Interviewer: An aspartate near the end of the target chain meets a tyrosine, a lysine and an asparagine from the binder. The target is an Aspergillus (S)-ureidoglycine aminohydrolase cupin domain-containing protein, and the binder is a 69-residue helical minibinder.

The target sequence is MAPSTPNLQGSGSPASIPYGPYTSFPWEPLPEYGGSKSVIYRSEDGKIVAAAATESGTATLTYPCDEFFYVTAGWVKMNVHGGDHFVLNAGQFIYLKKGTTVDFEFGPEFANVAVFIDSNRVDLL

The starting binder is SELAYKRMKREFEKLMRDQSPASEVRRLVRKVEDWLAKNGTANPNIPLLLTKARNYLKRVEKAEAEAAQ

What are we judging it by?

Designer: Every structure and every effect on binding here is a computational prediction, not an experimental measurement. Each step is built on, and compared with, the best design so far. That aspartate is the target's Asp123, which initially hydrogen-bonds to the binder's Tyr5 and forms a salt bridge with its Lys9, both in helix 1.

Interviewer: What does N45V+K52M+K58R do?

Designer: It is expected to be a weaker binder. In helix 3, Asn45 hydrogen-bonds to the backbone of target Asp123, and Lys52 to those of Asp123 and Leu124, while Lys58 only grazes the target. Valine and methionine side chains cannot make such bonds, a possible cause, but the variant has no reliable placement and the swaps cannot be separated.

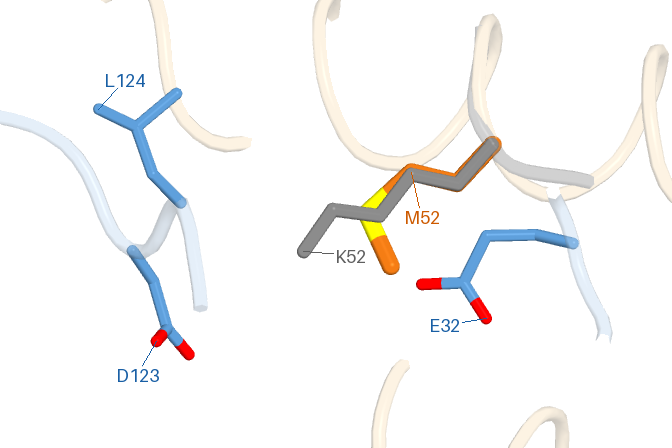
K52M on the earlier pose near target Glu32, Asp123 and Leu124, with the old side chain gray, the new orange and target residues blue. In every panel, a dashed line is a polar contact in that particular model; only those that persist from model to model count as bonds in the text.

Interviewer: And N55D?

Designer: Expect a weaker binder, with an uncertain pose. The binder's Asn55 hydrogen-bonds to the backbone of target Thr60. Aspartate has a similar shape but lacks the amide donor, and its charge may be unwelcome near target Glu32.

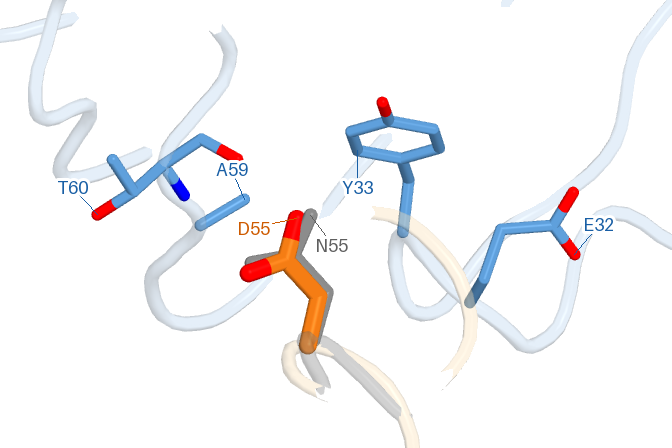
N55D on the earlier pose near target Glu32, Ala59 and Thr60.

Interviewer: How about M16Y?

Designer: This is expected to be a much stronger binder, and we keep it. Met16 in helix 1 touches target Pro31, whereas tyrosine reaches Pro29 too. Aromatic faces sit well against proline rings, which probably helps. Elsewhere, the binder's Phe12 now meets Pro31 and its Asn55 meets target Glu32, while its Tyr56 loses Glu32.

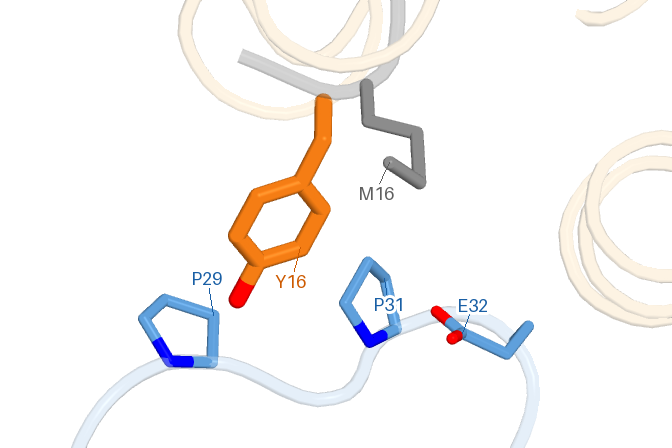
M16Y beside target Pro29, Pro31 and Glu32.

Interviewer: What comes of N45W+R59Y?

Designer: A much weaker binder is expected, with no dependable pose. The binder's Arg59 hydrogen-bonds to the backbones of target Glu32, Ser56 and Thr58, which tyrosine could hardly reproduce. Tryptophan also replaces the compact Asn45 amide with a bulky ring. Either swap could be responsible.

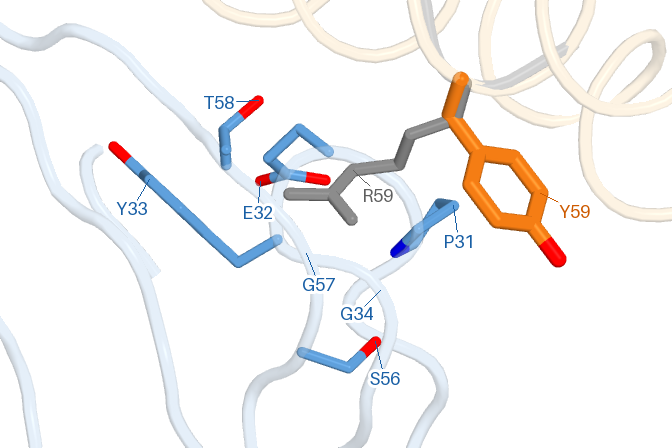
R59Y on the earlier pose near target Glu32, Ser56 and Thr58.

Interviewer: And F12L+L48V+K58Q?

Designer: That combination is expected to be a far weaker binder. It shrinks Phe12, against target Pro31, and Leu48, against target Pro64 and Leu124, and removes the charge of the peripheral Lys58. With no trustworthy placement, the contacts cannot identify a cause.

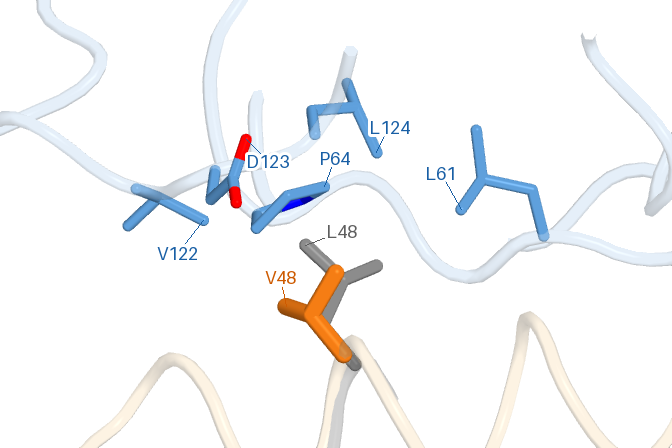
L48V near target Pro64, Val122 and Leu124.

Interviewer: What about Y5L+N45H+Y56L?

Designer: We expect a much weaker binder, and its position is unresolved. Leucine cannot keep Tyr5's hydrogen bond to target Asp123, and histidine may not match Asn45's geometry there. The binder also loses its Tyr56 ring against target Pro31, so several losses may add up.

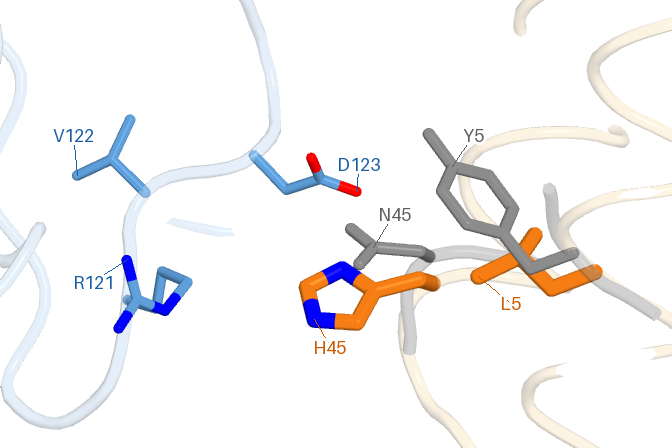
N45H and Y5L near target Val122 and Asp123.

Interviewer: Suppose we take F12H+Y16R?

Designer: The expected result is a far weaker binder, without a convincing pose. The binder's Phe12 and Tyr16 cover target Pro31, with Tyr16 extending to Pro29. More polar side chains plausibly suit those nonpolar rings less well.

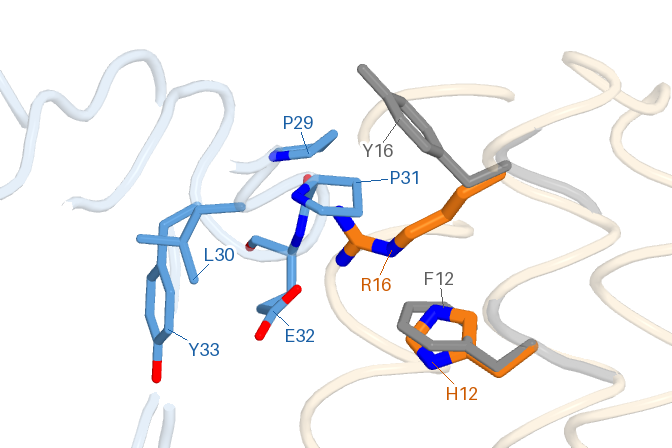
Y16R and F12H on the earlier pose near target Pro29 and Pro31.

Interviewer: How does Y5N+L48E+K52Q fare?

Designer: It too is expected to be a much weaker binder. No pose is secure, but glutamate would put charge where Leu48 meets the target's nonpolar Pro64 and Leu124. The shorter replacements for Tyr5 and Lys52 may also miss their hydrogen bonds around target Asp123.

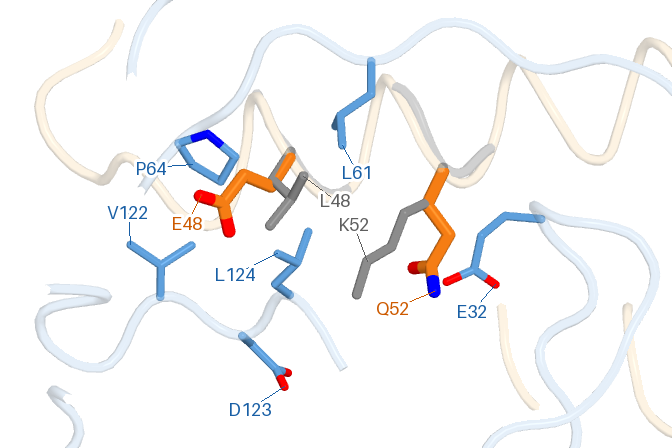
K52Q and L48E on the earlier pose near target Pro64, Asp123 and Leu124.

Interviewer: And Y5E+N55K+Y56V?

Designer: Expect a far weaker binder, again with no clear placement. Glutamate at binder position 5 could repel target Asp123. The other swaps remove Asn55's amide from target Thr60 and Tyr56's ring from target Pro31, and their shares are unknown.

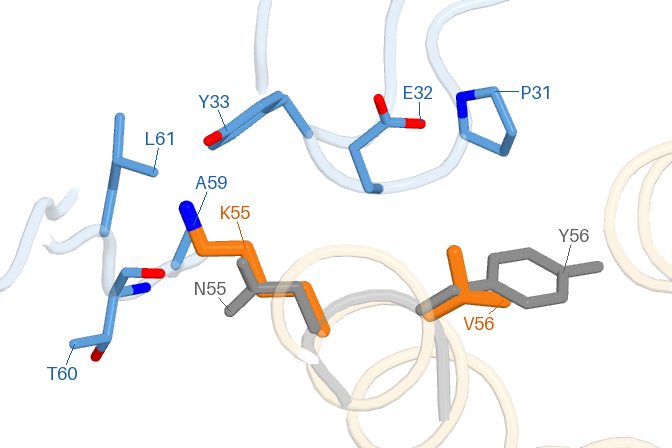
N55K and Y56V on the earlier pose near target Pro31, Glu32 and Thr60.

Interviewer: What happens with I46P+L48V+T51S?

Designer: This one is expected to be a stronger binder, and all three swaps carry forward. Val48 still meets target Pro64 and Leu124. Ser51 trades threonine's contact with target Leu61 for a hydrogen bond to the Thr60 backbone. Binder position 46, early in helix 3, has no persistent contact either way. The binder's Tyr56 regains target Glu32, and its Phe12 leaves Pro31. The new bond may help, but no swap is isolated.

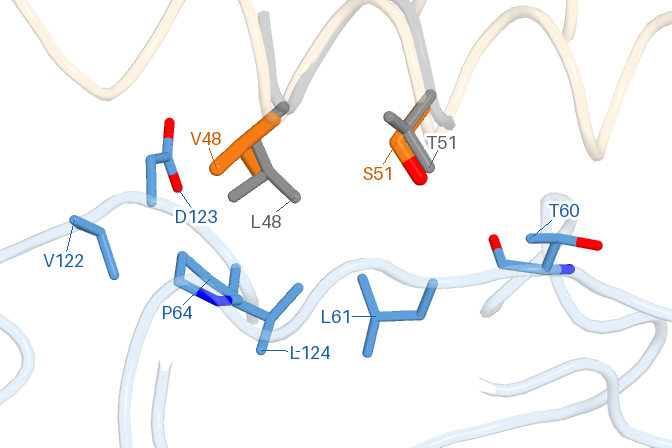
L48V and T51S near target Thr60, Leu61, Pro64 and Leu124.

Interviewer: What of S23V?

Designer: It is expected to be an equally good binder, so Ser23 stays. Neither side chain, in helix 2, makes lasting contact with the target.

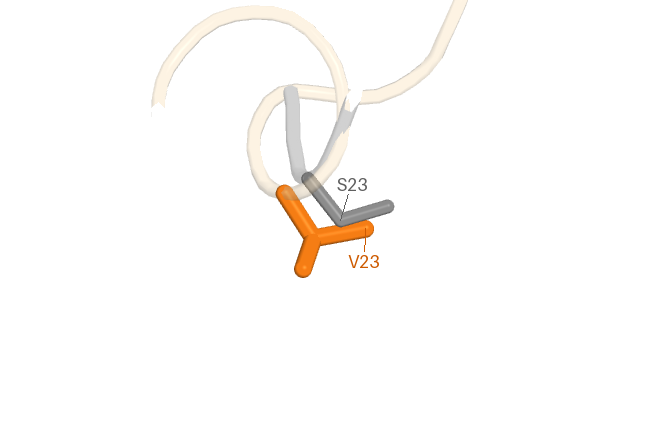
S23V, with no target residue close enough to show.

Interviewer: And S51F?

Designer: A much weaker binder is expected, and the pose becomes doubtful. Phenylalanine lacks the hydroxyl that Ser51 offers target Thr60. Since threonine is tolerated here without that bond, crowding by the ring seems the likelier problem.

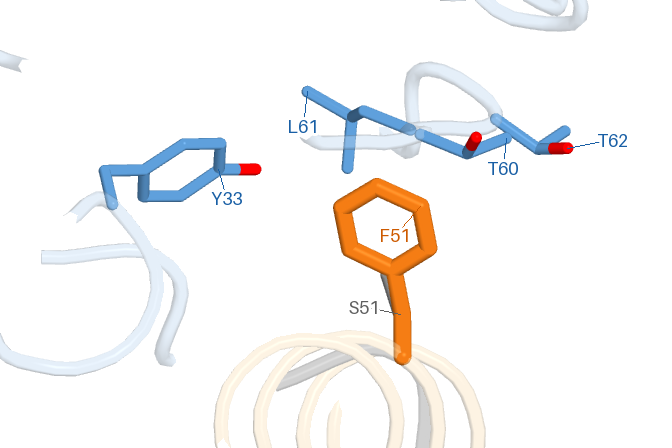
S51F on the earlier pose near target Thr60 and Leu61.

Interviewer: Where does Y16E+K52P+R59Y lead?

Designer: To what is expected to be a far weaker binder, with no settled placement. It gives up Tyr16's cover of the target prolines and the backbone bonds made by Lys52 and Arg59. Proline may also distort the middle of helix 3.

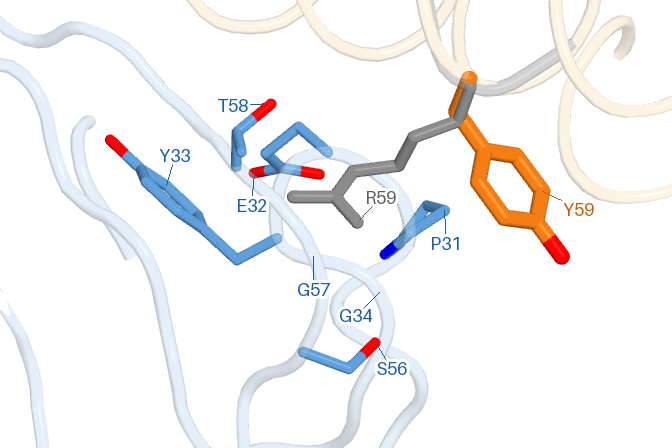
R59Y on the earlier pose near target Glu32, Ser56 and Thr58.

Interviewer: What about P44V?

Designer: That alone is expected to make a much weaker binder. Pro44, at the start of helix 3, rests against target Val122, and valine loses that contact. Proline's rigidity may also help set up the helix.

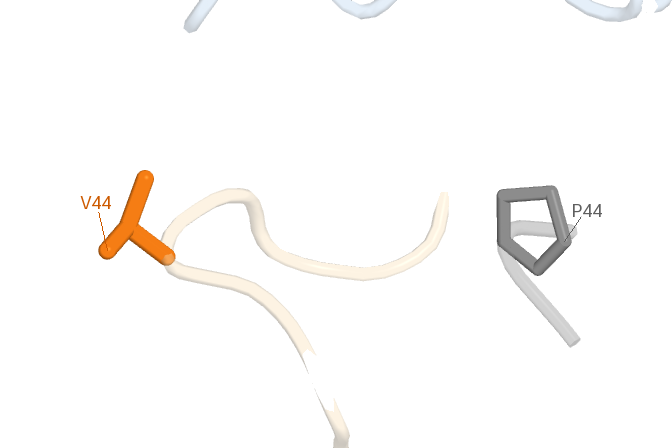
P44V with the old binder laid onto the new pose and no target residue close enough to show.

Interviewer: And R59M?

Designer: We expect a far weaker binder. Methionine still lies against target Tyr33 and Gly34, but loses Glu32 and all of arginine's backbone hydrogen bonds. That suggests a long chain is insufficient without the guanidinium tip.

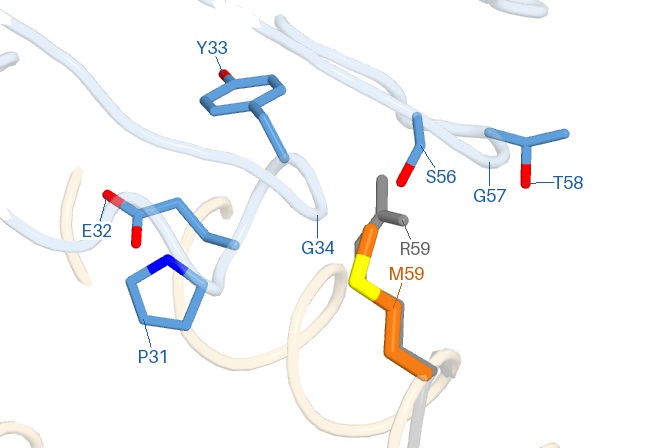
R59M near target Glu32, Tyr33, Gly34, Ser56 and Thr58.

Interviewer: What does K6Q+K58Q do?

Designer: The pair is expected to give a stronger binder, and we keep both. Where Lys58 only brushes the target, Gln58 hydrogen-bonds to the side chain and backbone of target Thr58. Binder position 6 has no consistent contact before or after, so Gln58 is the likelier contributor, though it is not tested alone.

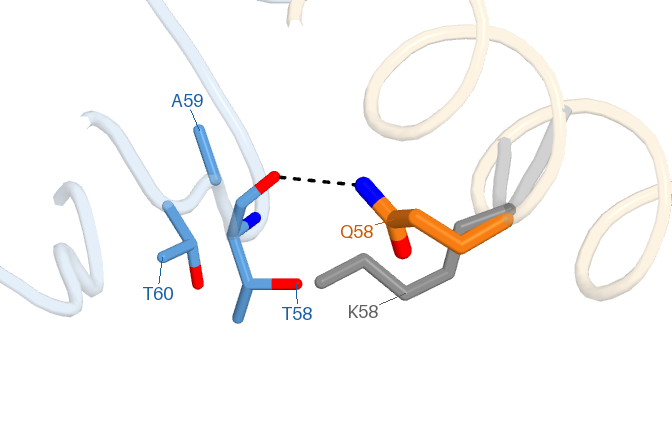
K58Q beside target Thr58, Ala59 and Thr60.

Interviewer: And F12L+S23V+N43D?

Designer: It is expected to be a comparable binder, so we keep none of these. Phe12 by now only skims target Glu32, and none of the new side chains holds a contact. The binder's Tyr16 trades target Pro29 for a hydrogen bond to Glu32, and its Lys9 gains close contact with target Asp123 as Tyr5 loses some. Each swap in F12L+L48V+K58Q has now been tolerated elsewhere, so that result probably depends on context.

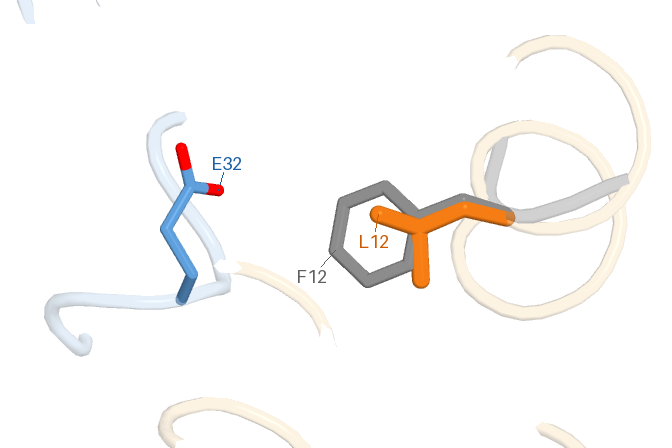
F12L near target Glu32.

Interviewer: Which design comes out best overall?

Designer: The one carrying K6Q+M16Y+I46P+L48V+T51S+K58Q. It is expected to be a much stronger binder than the start, with a confidently predicted interface.

Its sequence is SELAYQRMKREFEKLYRDQSPASEVRRLVRKVEDWLAKNGTANPNPPVLLSKARNYLQRVEKAEAEAAQ

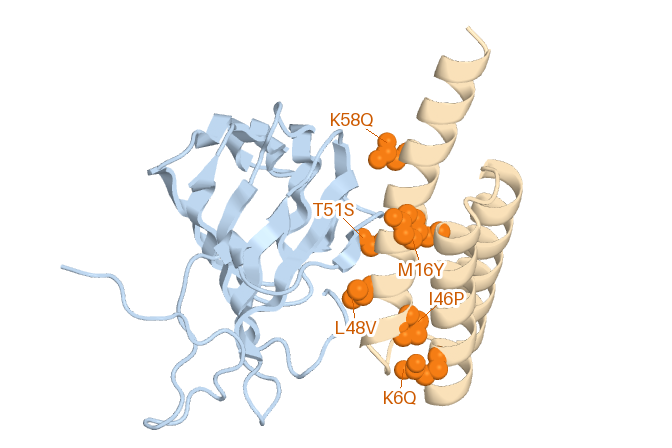
The final complex, with the target pale blue, the binder pale orange and side chains changed from the start as orange spheres.

Interviewer: So what does this target want?

Designer: The predictions favor hydrogen bonds to its exposed backbone, flanked by nonpolar contacts. Arg59 reaches the backbones of target Glu32, Ser56 and Thr58, while the amides of Asn55 and Gln58 serve target Thr60 and Thr58. The binder's Tyr5, Lys9, Asn45 and Lys52 surround target Asp123, though their individual worth is untested.

They also favor aromatic rings at binder positions 16 and 56 for the target's Pro29 and Pro31 patch, Pro44 against target Val122, and a modest nonpolar residue at 48 by target Pro64 and Leu124. Binder position 51 seems to need a small side chain, although Ser51's hydrogen bond does not persist in the final model. The predictions argue against bulk there, aspartate at 55, valine at 44, and giving up the arginine at 59.